# Designing a minibinder against a SpoIIAA-like protein

The target is a SpoIIAA-like protein from Cytophagales.

Target sequence: MKKEFKRPNGKEIYVTITFEKANDLVYVDWNGFLTVDQVKAGSEELLKIIKEVKCNKVLVDNRKVSGPWQAANEWYQTDWNPRAAKEGLSDMAVIMSDNIFTQLSLQGFTKATKGAYTVAIFNSEPDARKWLKEQVAVAK

Starting binder sequence: VDQETLEKLDKLILKLIKKGKSKKEIEKIMRKIAKKNPELRDFIDEYLEVAYLYFKKKKEFFQ

Structure prediction before any mutation:
């Protein structure tokens, strides 16, 4: 399953979400400058897919991301993260951006997510995928 | 506001940081851009808040 979501102008894809059945993970490929509204909208679509495929592992790709989405982190902490954890999300690996503002937003996300599910940050895709494969689901 | 404009704003701010511009200098430049381009004001406000965190973290690193 692969779903693409477009910016409000209808022209550009800002996030692609793929269920990798063979790898038992949901891959989230974010693209370009992300506004807080787009981060929230894309995260809601991610949660729908997690619920549909019942997958506990997410790989987030930030390598093509720019912009400061730090303002979304309070929403993640108080709204999205509790809902995602309830749906069974247990492990998220994030491939970091080279963009300093996006990196700072990701650091805020990690702090906001403590206690909800496990988040780990990587500077390479192979390392992120290896870490996710090694994570053992805790029976709930 | 289109994606290309937002990417140009992002690259400009990063370039100013790389050149060693102070927090005050960056704020002055970004405020001028916001005055001429009201549609960018909210984005610029977010950048300046996150830039404050960057400069604060850099200061703490040297302590």
């Amino acid at each position: 399953m692969k779903k693409e979501f477009k910016r409000p102008n209808g022209k550009e894809i800002y996030v692609t979400i793929t269920f990798e059945k063979a790898n038992d993970l949901v891959y989230v490929d974010w693209n370009g400058f992300l506004t807080v509204d787009q981060v929230k909208a894309g995260s809601e679509e991610l949660l729908k897919i997690i619920k549909e495929v019942k997958c506990n592992k997410v790989l987030v790709d930030n390598r093509k991301v720019s912009g400061p989405w730090q303002a979304a982190n309070e929403w993640y902490q108080t709204d999205w993260n509790p809902r995602a954890a309830k749906e069974g999300l247990s492990d998220m690996a994030v491939i970091m951006s080279d963009n300093i503002f996006t990196q700072l937003s990701l650091q805020g996300f990690t702090k906001a997510t403590k206690g909800a599910y496990t988040v780990a940050i990587f500077n390479s895709e192979p390392d992120a995928r290896k870490w996710l494969k090694e994570q053992v689901a805790v029976a709930k | 506001v289109d994606q290309e404009t937002l990417e140009k704003l992002d690259k400009l701010i990063l370039k100013l940081i790389k050149k060693g511009k102070s927090k005050k200098e960056i704020e002055k430049i970004m405020r001028k851009i916001a005055k001429k381009n009201p549609e960018l004001r909210d984005f610029i406000d977010e950048y300046l808040e996150v830039a404050y965190l960057y400069f604060k973290k850099k200061k703490e690193f040297f302590q």

All structures and outcomes here are predictions from a structural model, plausible but untested by experiment.

## Helix 3 and the adjoining face of helix 1

The starting binder serves as the template until a mutant improves on it. What happens when its glutamate 7 is changed to methionine, tyrosine 47 to threonine and valine 50 to glutamine? Glu7 hydrogen-bonds to the target's Ser66 and the backbone of Phe33. Tyr47 lies against target residues Phe33, Pro68 and Phe101, and Val50 against Pro68, Phe101 and Leu104.

Result: Predicted binding is reduced, and the model finds no reliable placement for the mutant. Putting polar side chains on a hydrophobic patch is a plausible cause, but the three effects cannot be separated.

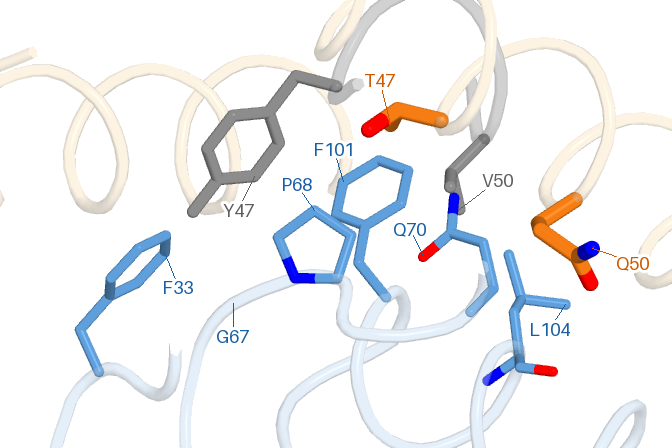
Valine 50 to glutamine and tyrosine 47 to threonine near the target's Phe33, Pro68 and Phe101, with old side chains gray, new ones orange and target residues blue. Each close-up shows one of several predicted models, with close polar atoms joined by dashes; the text follows the consensus of the predictions, so the two can differ.

How does tyrosine 54 to leucine fare? This helix 3 residue of the binder rests on the target's Ile100.

Result: Predicted binding is essentially unchanged, so the template stays. Leu54 touches both Ile100 and Leu104. Elsewhere, the binder's Val50 reaches the target's Gln70, while its Leu14 leaves Ile100. A nonpolar side chain seems sufficient here, with or without a ring.

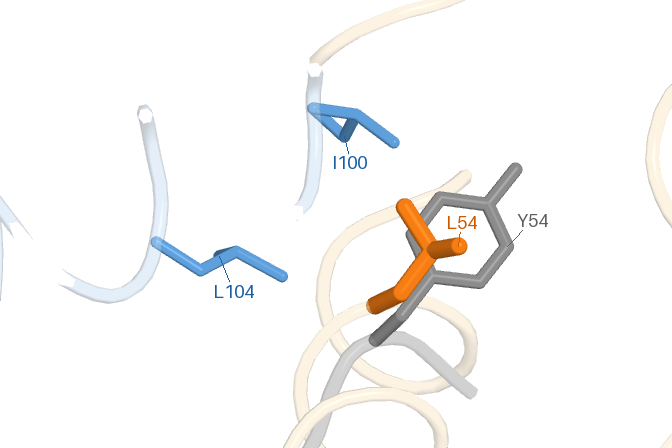
Tyrosine 54 to leucine beside the target's Ile100 and Leu104.

## Helix 1 and the target's loops

What if glutamate 7 is shortened to aspartate? The binder's Glu7 makes hydrogen bonds to the target's Ser66 and Phe33 backbone.

Result: The mutation leaves predicted binding about the same and is not kept. Asp7 only grazes those residues, while the binder's Val50 picks up the target's Gln70. The glutamate's hydrogen bonds apparently contribute little.

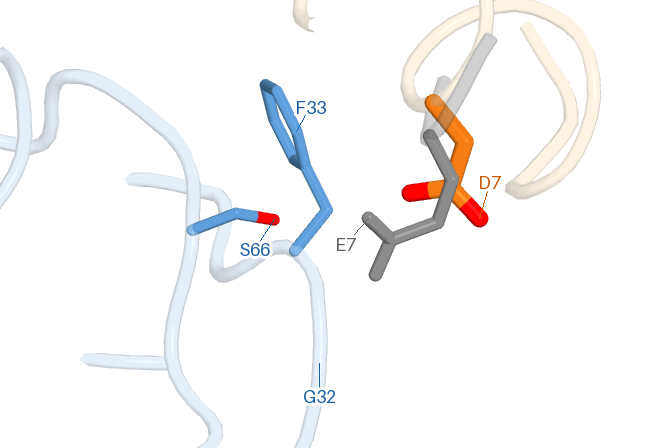
Glutamate 7 to aspartate near the target's Gly32, Phe33 and Ser66.

What does aspartate 10 to asparagine do? The binder's Asp10 sits against the target's Phe33 and hydrogen-bonds to Asn99 and the backbone of Gly67.

Result: Predicted binding is reduced, with no dependable model of the complex. Asparagine is nearly the same size, but it is neutral and replaces an accepting oxygen with a donating amide nitrogen. This site probably needs the carboxylate.

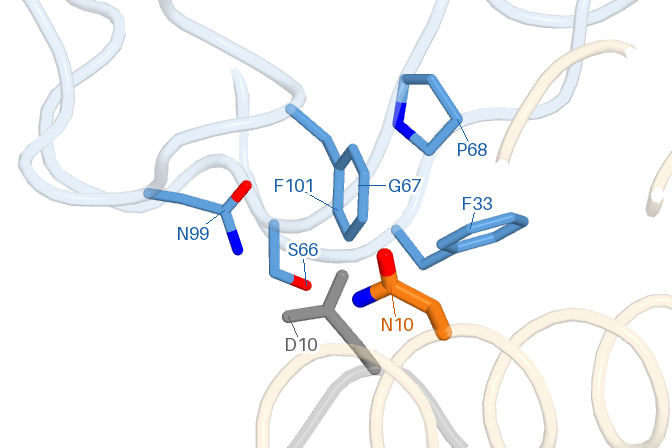
Aspartate 10 to asparagine among the target's Phe33, Gly67 and Asn99.

What follows from combining leucine 6 to valine, tyrosine 47 to phenylalanine and valine 50 to glycine? The binder's Leu6 touches the target's Phe33. On helix 3, Tyr47 covers the target's Phe33, Pro68 and Phe101, and Val50 meets Pro68, Phe101 and Leu104.

Result: Together they reduce predicted binding, and the mutant's position on the target is uncertain. Each mutation removes atoms from the interface, and glycine may also loosen the helix. None can be blamed individually.

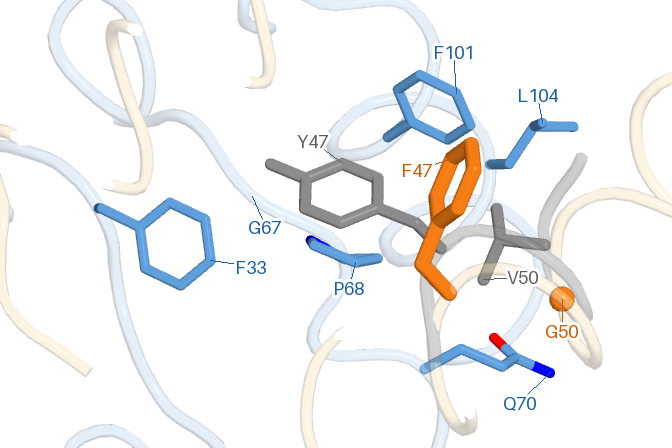
Tyrosine 47 to phenylalanine and valine 50 to glycine, overlaid on the template's pose near the target's Phe33, Pro68, Phe101 and Leu104.

What is the effect of isoleucine 13 to threonine? The binder's Ile13 leans on the target's Phe101.

Result: Predicted binding is reduced, and no convincing bound arrangement emerges. Threonine's hydroxyl may be a poor neighbor for the nonpolar ring, and threonine is also a weak helix former.

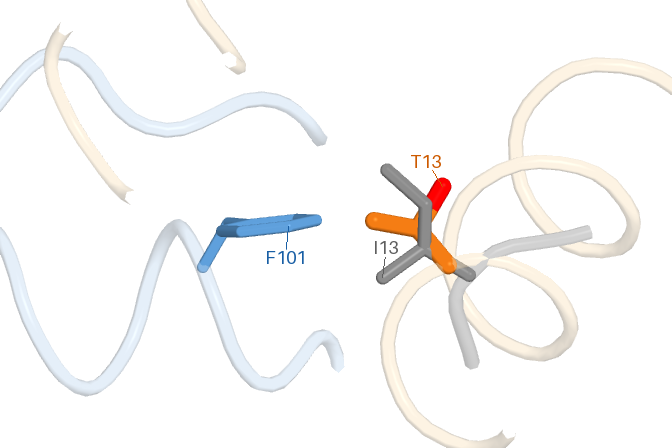
Isoleucine 13 to threonine next to the target's Phe101.

What about glutamine 3 to histidine, lysine 32 to glycine and glutamine 63 to asparagine? The binder's Gln3 hydrogen-bonds to the target's Arg7 and lies against Arg7, Glu12 and Phe33. Lys32, in helix 2, and Gln63, at the binder's end, make no lasting contact with the target.

Result: Predicted binding is improved, and this mutant becomes the template. His3 keeps the interactions with Arg7 and Phe33, leaves Glu12 and adds a hydrogen bond to the Phe33 backbone. The binder's Glu7 now also packs against Phe33, and its Ile17 against Ile100. Since positions 32 and 63 remain off the interface, His3 is the likeliest contributor, though it is not tested alone.

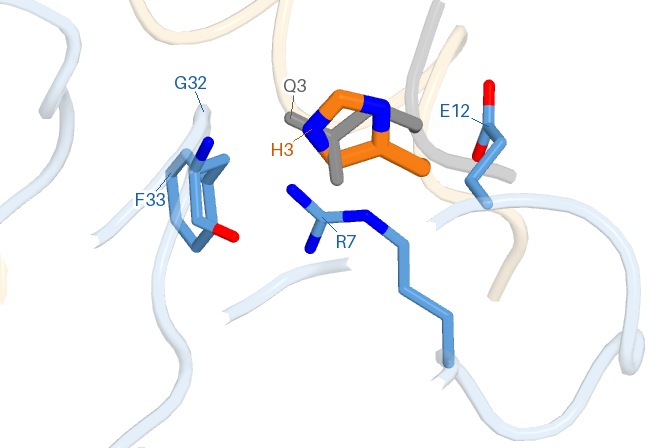
Glutamine 3 to histidine beside the target's Arg7, Glu12 and Phe33.

## Around the target's Phe33 and Gly67

What happens with tyrosine 47 to histidine? The binder's Tyr47 spans the target's Phe33, Pro68 and Phe101.

Result: On this template predicted binding is reduced, and the model cannot place the binder with confidence. A smaller, more polar ring might cover the patch less well, but there are no reliable contacts to support that explanation.

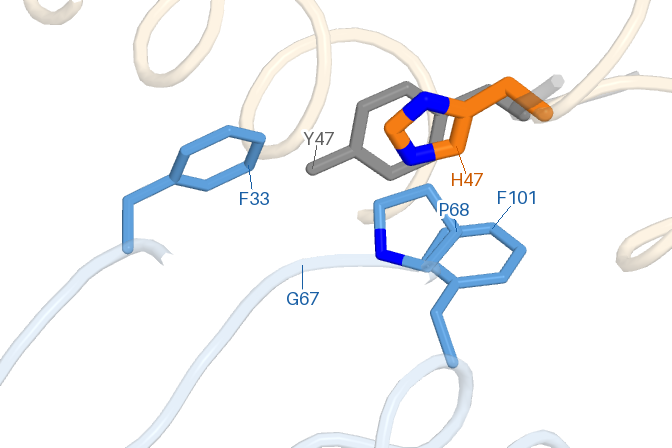
Tyrosine 47 to histidine among the target's Phe33, Gly67, Pro68 and Phe101.

How does aspartate 10 to asparagine behave in the template carrying His3? The binder's Asp10 still touches the target's Phe33 and hydrogen-bonds to Asn99 and the Gly67 backbone.

Result: Predicted binding is greatly reduced, again without a trustworthy pose. The same response in two backgrounds strengthens the inference that the carboxylate anchors helix 1.

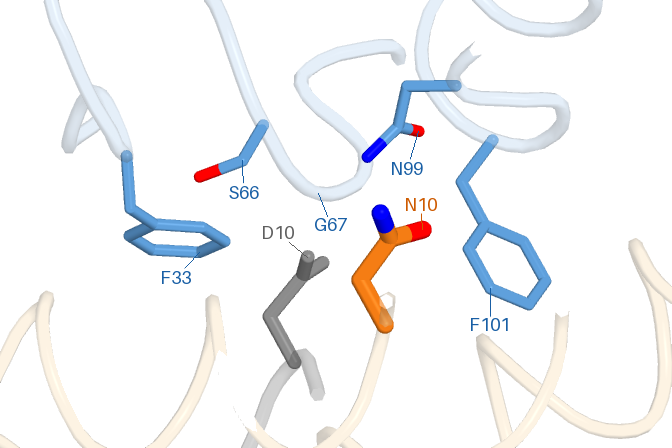
Aspartate 10 to asparagine near the target's Phe33, Gly67 and Asn99.

What comes of glutamate 7 to leucine? The binder's Glu7 packs against the target's Phe33 and hydrogen-bonds to its backbone and to Ser66.

Result: The mutation improves predicted binding and joins the template. Leu7 merely brushes Phe33 and Ser66, so contacts do not explain the gain. Leucine may stabilize the helix, or spare the cost of holding a negative charge close to the binder's Asp10.

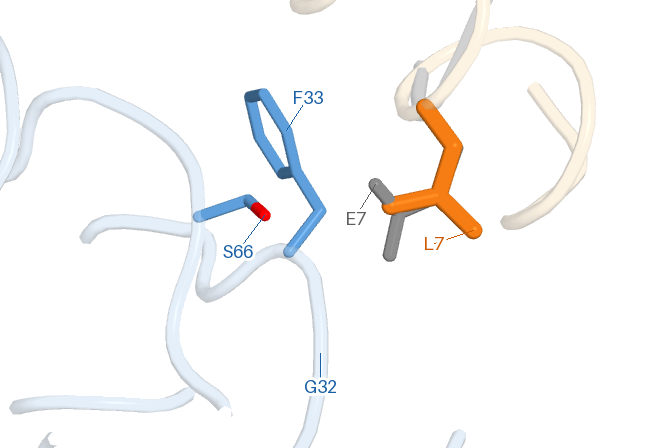
Glutamate 7 to leucine near the target's Gly32, Phe33 and Ser66.

With Leu7 in place, what does tyrosine 47 to histidine do? Here the binder's Tyr47 touches the target's Phe33, Gly67, Pro68 and Phe101.

Result: This time predicted binding is improved, and His47 is carried forward. It keeps Phe33, Pro68 and Phe101 and gives up Gly67. The two histidine mutants differ only at position 7, so the effect seems to depend on that residue, although variability in the prediction could also contribute. The contacts do not account for the reversal.

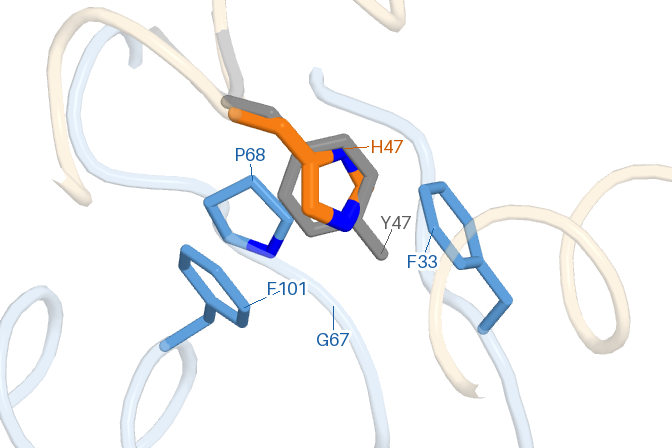
Tyrosine 47 to histidine in the Leu7 template, with the target's Phe33, Gly67, Pro68 and Phe101.

## The hydrophobic patches and their rim

How do leucine 14 to phenylalanine, glutamate 46 to glycine and leucine 53 to lysine act together? The binder's Leu14 lies on the target's Ile100 and Phe101, Glu46 rests on Pro68, and Leu53 is in faint contact with Gln70.

Result: Predicted binding is sharply reduced, leaving no credible pose. Phenylalanine may crowd the interface, glycine may weaken helix 3, and lysine brings a charge to the edge of the hydrophobic surface. Any of these could be responsible.

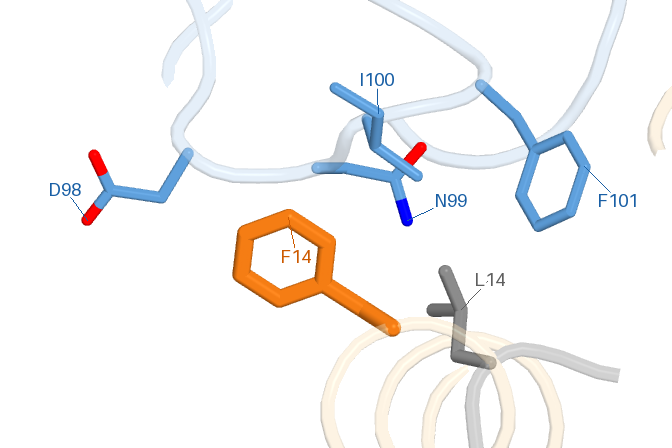
Leucine 14 to phenylalanine beside the target's Asn99, Ile100 and Phe101.

What happens when leucine 6 is changed to glutamine? The binder's Leu6 packs against the target's Phe33.

Result: There is a large reduction in predicted binding, and the model settles on no clear complex. With only one mutation involved, the likely lesson is that this side of Phe33 needs nonpolar cover, which an amide supplies poorly.

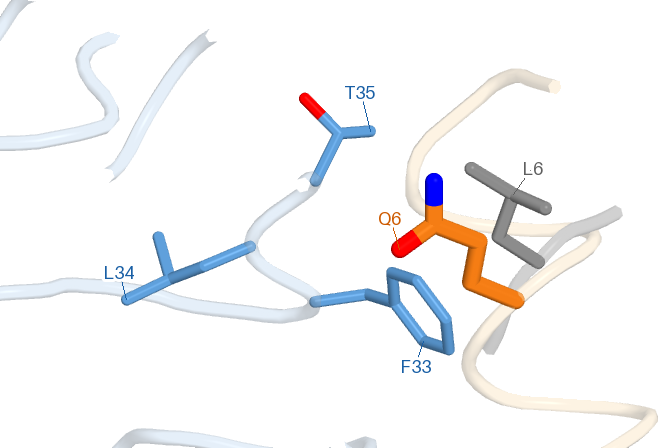
Leucine 6 to glutamine, overlaid on the template's pose near the target's Phe33, Leu34 and Thr35.

What does isoleucine 13 to alanine bring? The binder's Ile13 contacts the target's Phe101.

Result: Predicted binding is improved, and the mutant becomes the template. Ala13 still reaches Phe101. The binder's Asp10 now packs against the target's Ser66 and Gly67, and its Leu14 against Asn99. Meanwhile Leu7 slips off Phe33, and Leu14 and Ile17 leave Ile100. A small, helix-favoring residue may let helix 1 settle differently. This suggests that threonine's trouble, in an earlier template, was polarity or helix propensity more than lost bulk.

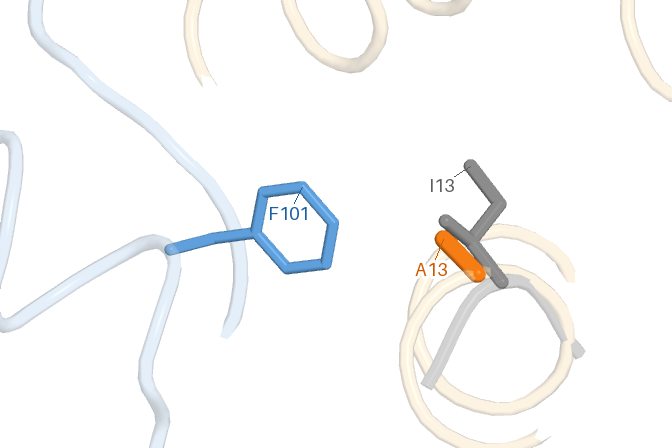
Isoleucine 13 to alanine next to the target's Phe101.

What is the joint effect of leucine 14 to valine, glutamate 46 to glutamine and lysine 57 to leucine? The binder's Leu14 touches the target's Asn99 and Phe101. Glu46 now lies against the target's Pro68 and Trp69 and hydrogen-bonds to the backbone of Gln70 and Ala71. Lys57 touches Leu104, hydrogen-bonds to Gln107 and sits near the target's like-charged Lys111.

Result: Predicted binding is improved, and all three mutations enter the template. Val14 keeps only Phe101. Gln46 just skims Val36 and Pro68, and Leu57 hardly reaches Leu104 and Gln107. The binder's Leu7 returns to Phe33, while Asp10 loses its packing against Ser66 and Gly67. Relief of repulsion from Lys111 could help, but the thinner contacts offer no clear explanation, and no single mutation can take the credit.

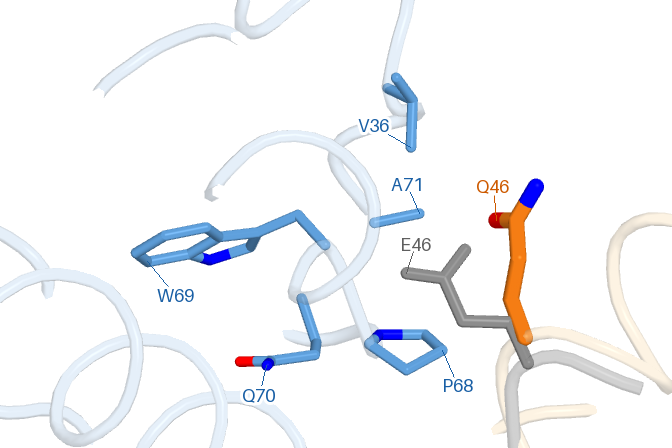
Glutamate 46 to glutamine near the target's Val36, Pro68, Trp69, Gln70 and Ala71.

## The tip of helix 1

What does histidine 3 to tryptophan do? The binder's His3 lies against the target's Arg7 and Phe33, hydrogen-bonding to Arg7 and the Phe33 backbone.

Result: Predicted binding is strongly reduced, and the template keeps His3. Trp3 packs against Arg7 and Gly32 but makes neither hydrogen bond, and the binder's Phe43 loses contact with Phe33. The larger ring probably fits poorly and disturbs the packing around Phe33.

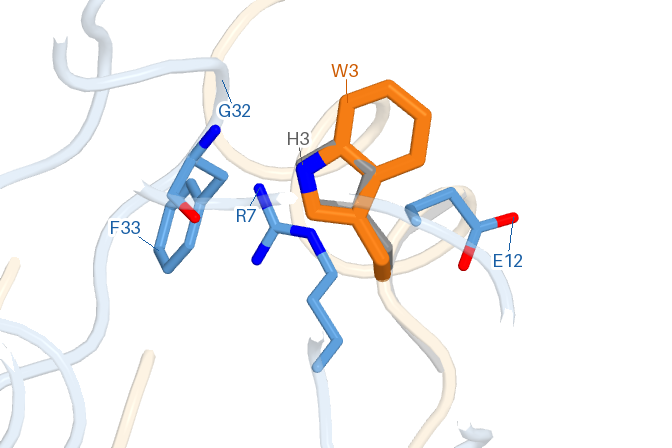
Histidine 3 to tryptophan beside the target's Arg7, Gly32 and Phe33.

## The complete interface

The best design is the last template, which carries His3, Leu7, Ala13, Val14, Gly32, Gln46, His47, Leu57 and Asn63. Its interface is modelled with confidence, and its predicted binding is greatly improved over the starting binder's.

Final binder sequence: VDHETLLKLDKLAVKLIKKGKSKKEIEKIMRGIAKKNPELRDFIDQHLEVAYLYFKLKKEFFN

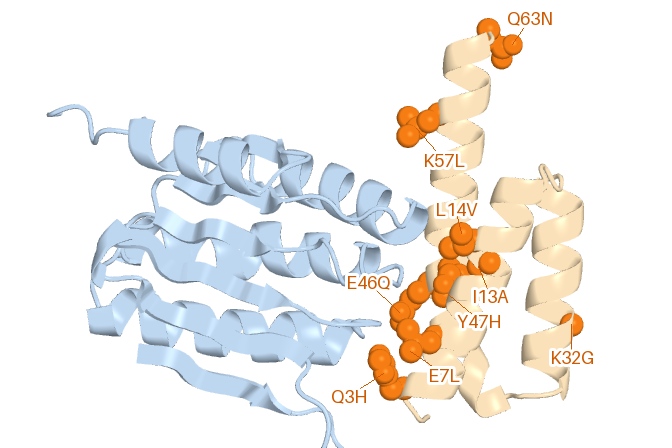
The final complex, with the target pale blue, the binder pale orange and side chains that differ from the start shown as orange spheres.

## What the target wants from a binder

The predictions favor two helices that cover the target's Phe33 and Phe101. Around Phe33, the binder uses nonpolar Leu6, Leu7 and Phe43. Against Phe101, it uses small Ala13 and aliphatic Val14 and Ile17. A ring at binder position 47 bridges both phenylalanines and Pro68, with histidine favored over tyrosine only once Leu7 is present. The binder's Val50, Leu53 and Tyr54 extend the cover to the target's Leu104 and Ile100, and leucine is an equal substitute at 54.

Among polar contacts, the predictions favor aspartate at binder position 10, bonded to the target's Gly67 backbone and Asn99. They also favor a compact hydrogen-bonding residue such as histidine at position 3, facing Arg7 and the Phe33 backbone. Hydrogen bonds from binder positions 7, 46 and 57 appear dispensable.

The predictions disfavor asparagine at 10, polar side chains at 6 or 13, and tryptophan at 3. Glycine in helix 3, glutamine at 50, threonine at 47, phenylalanine at 14 and lysine at 53 also call for caution, though the evidence against them comes only from combined mutations.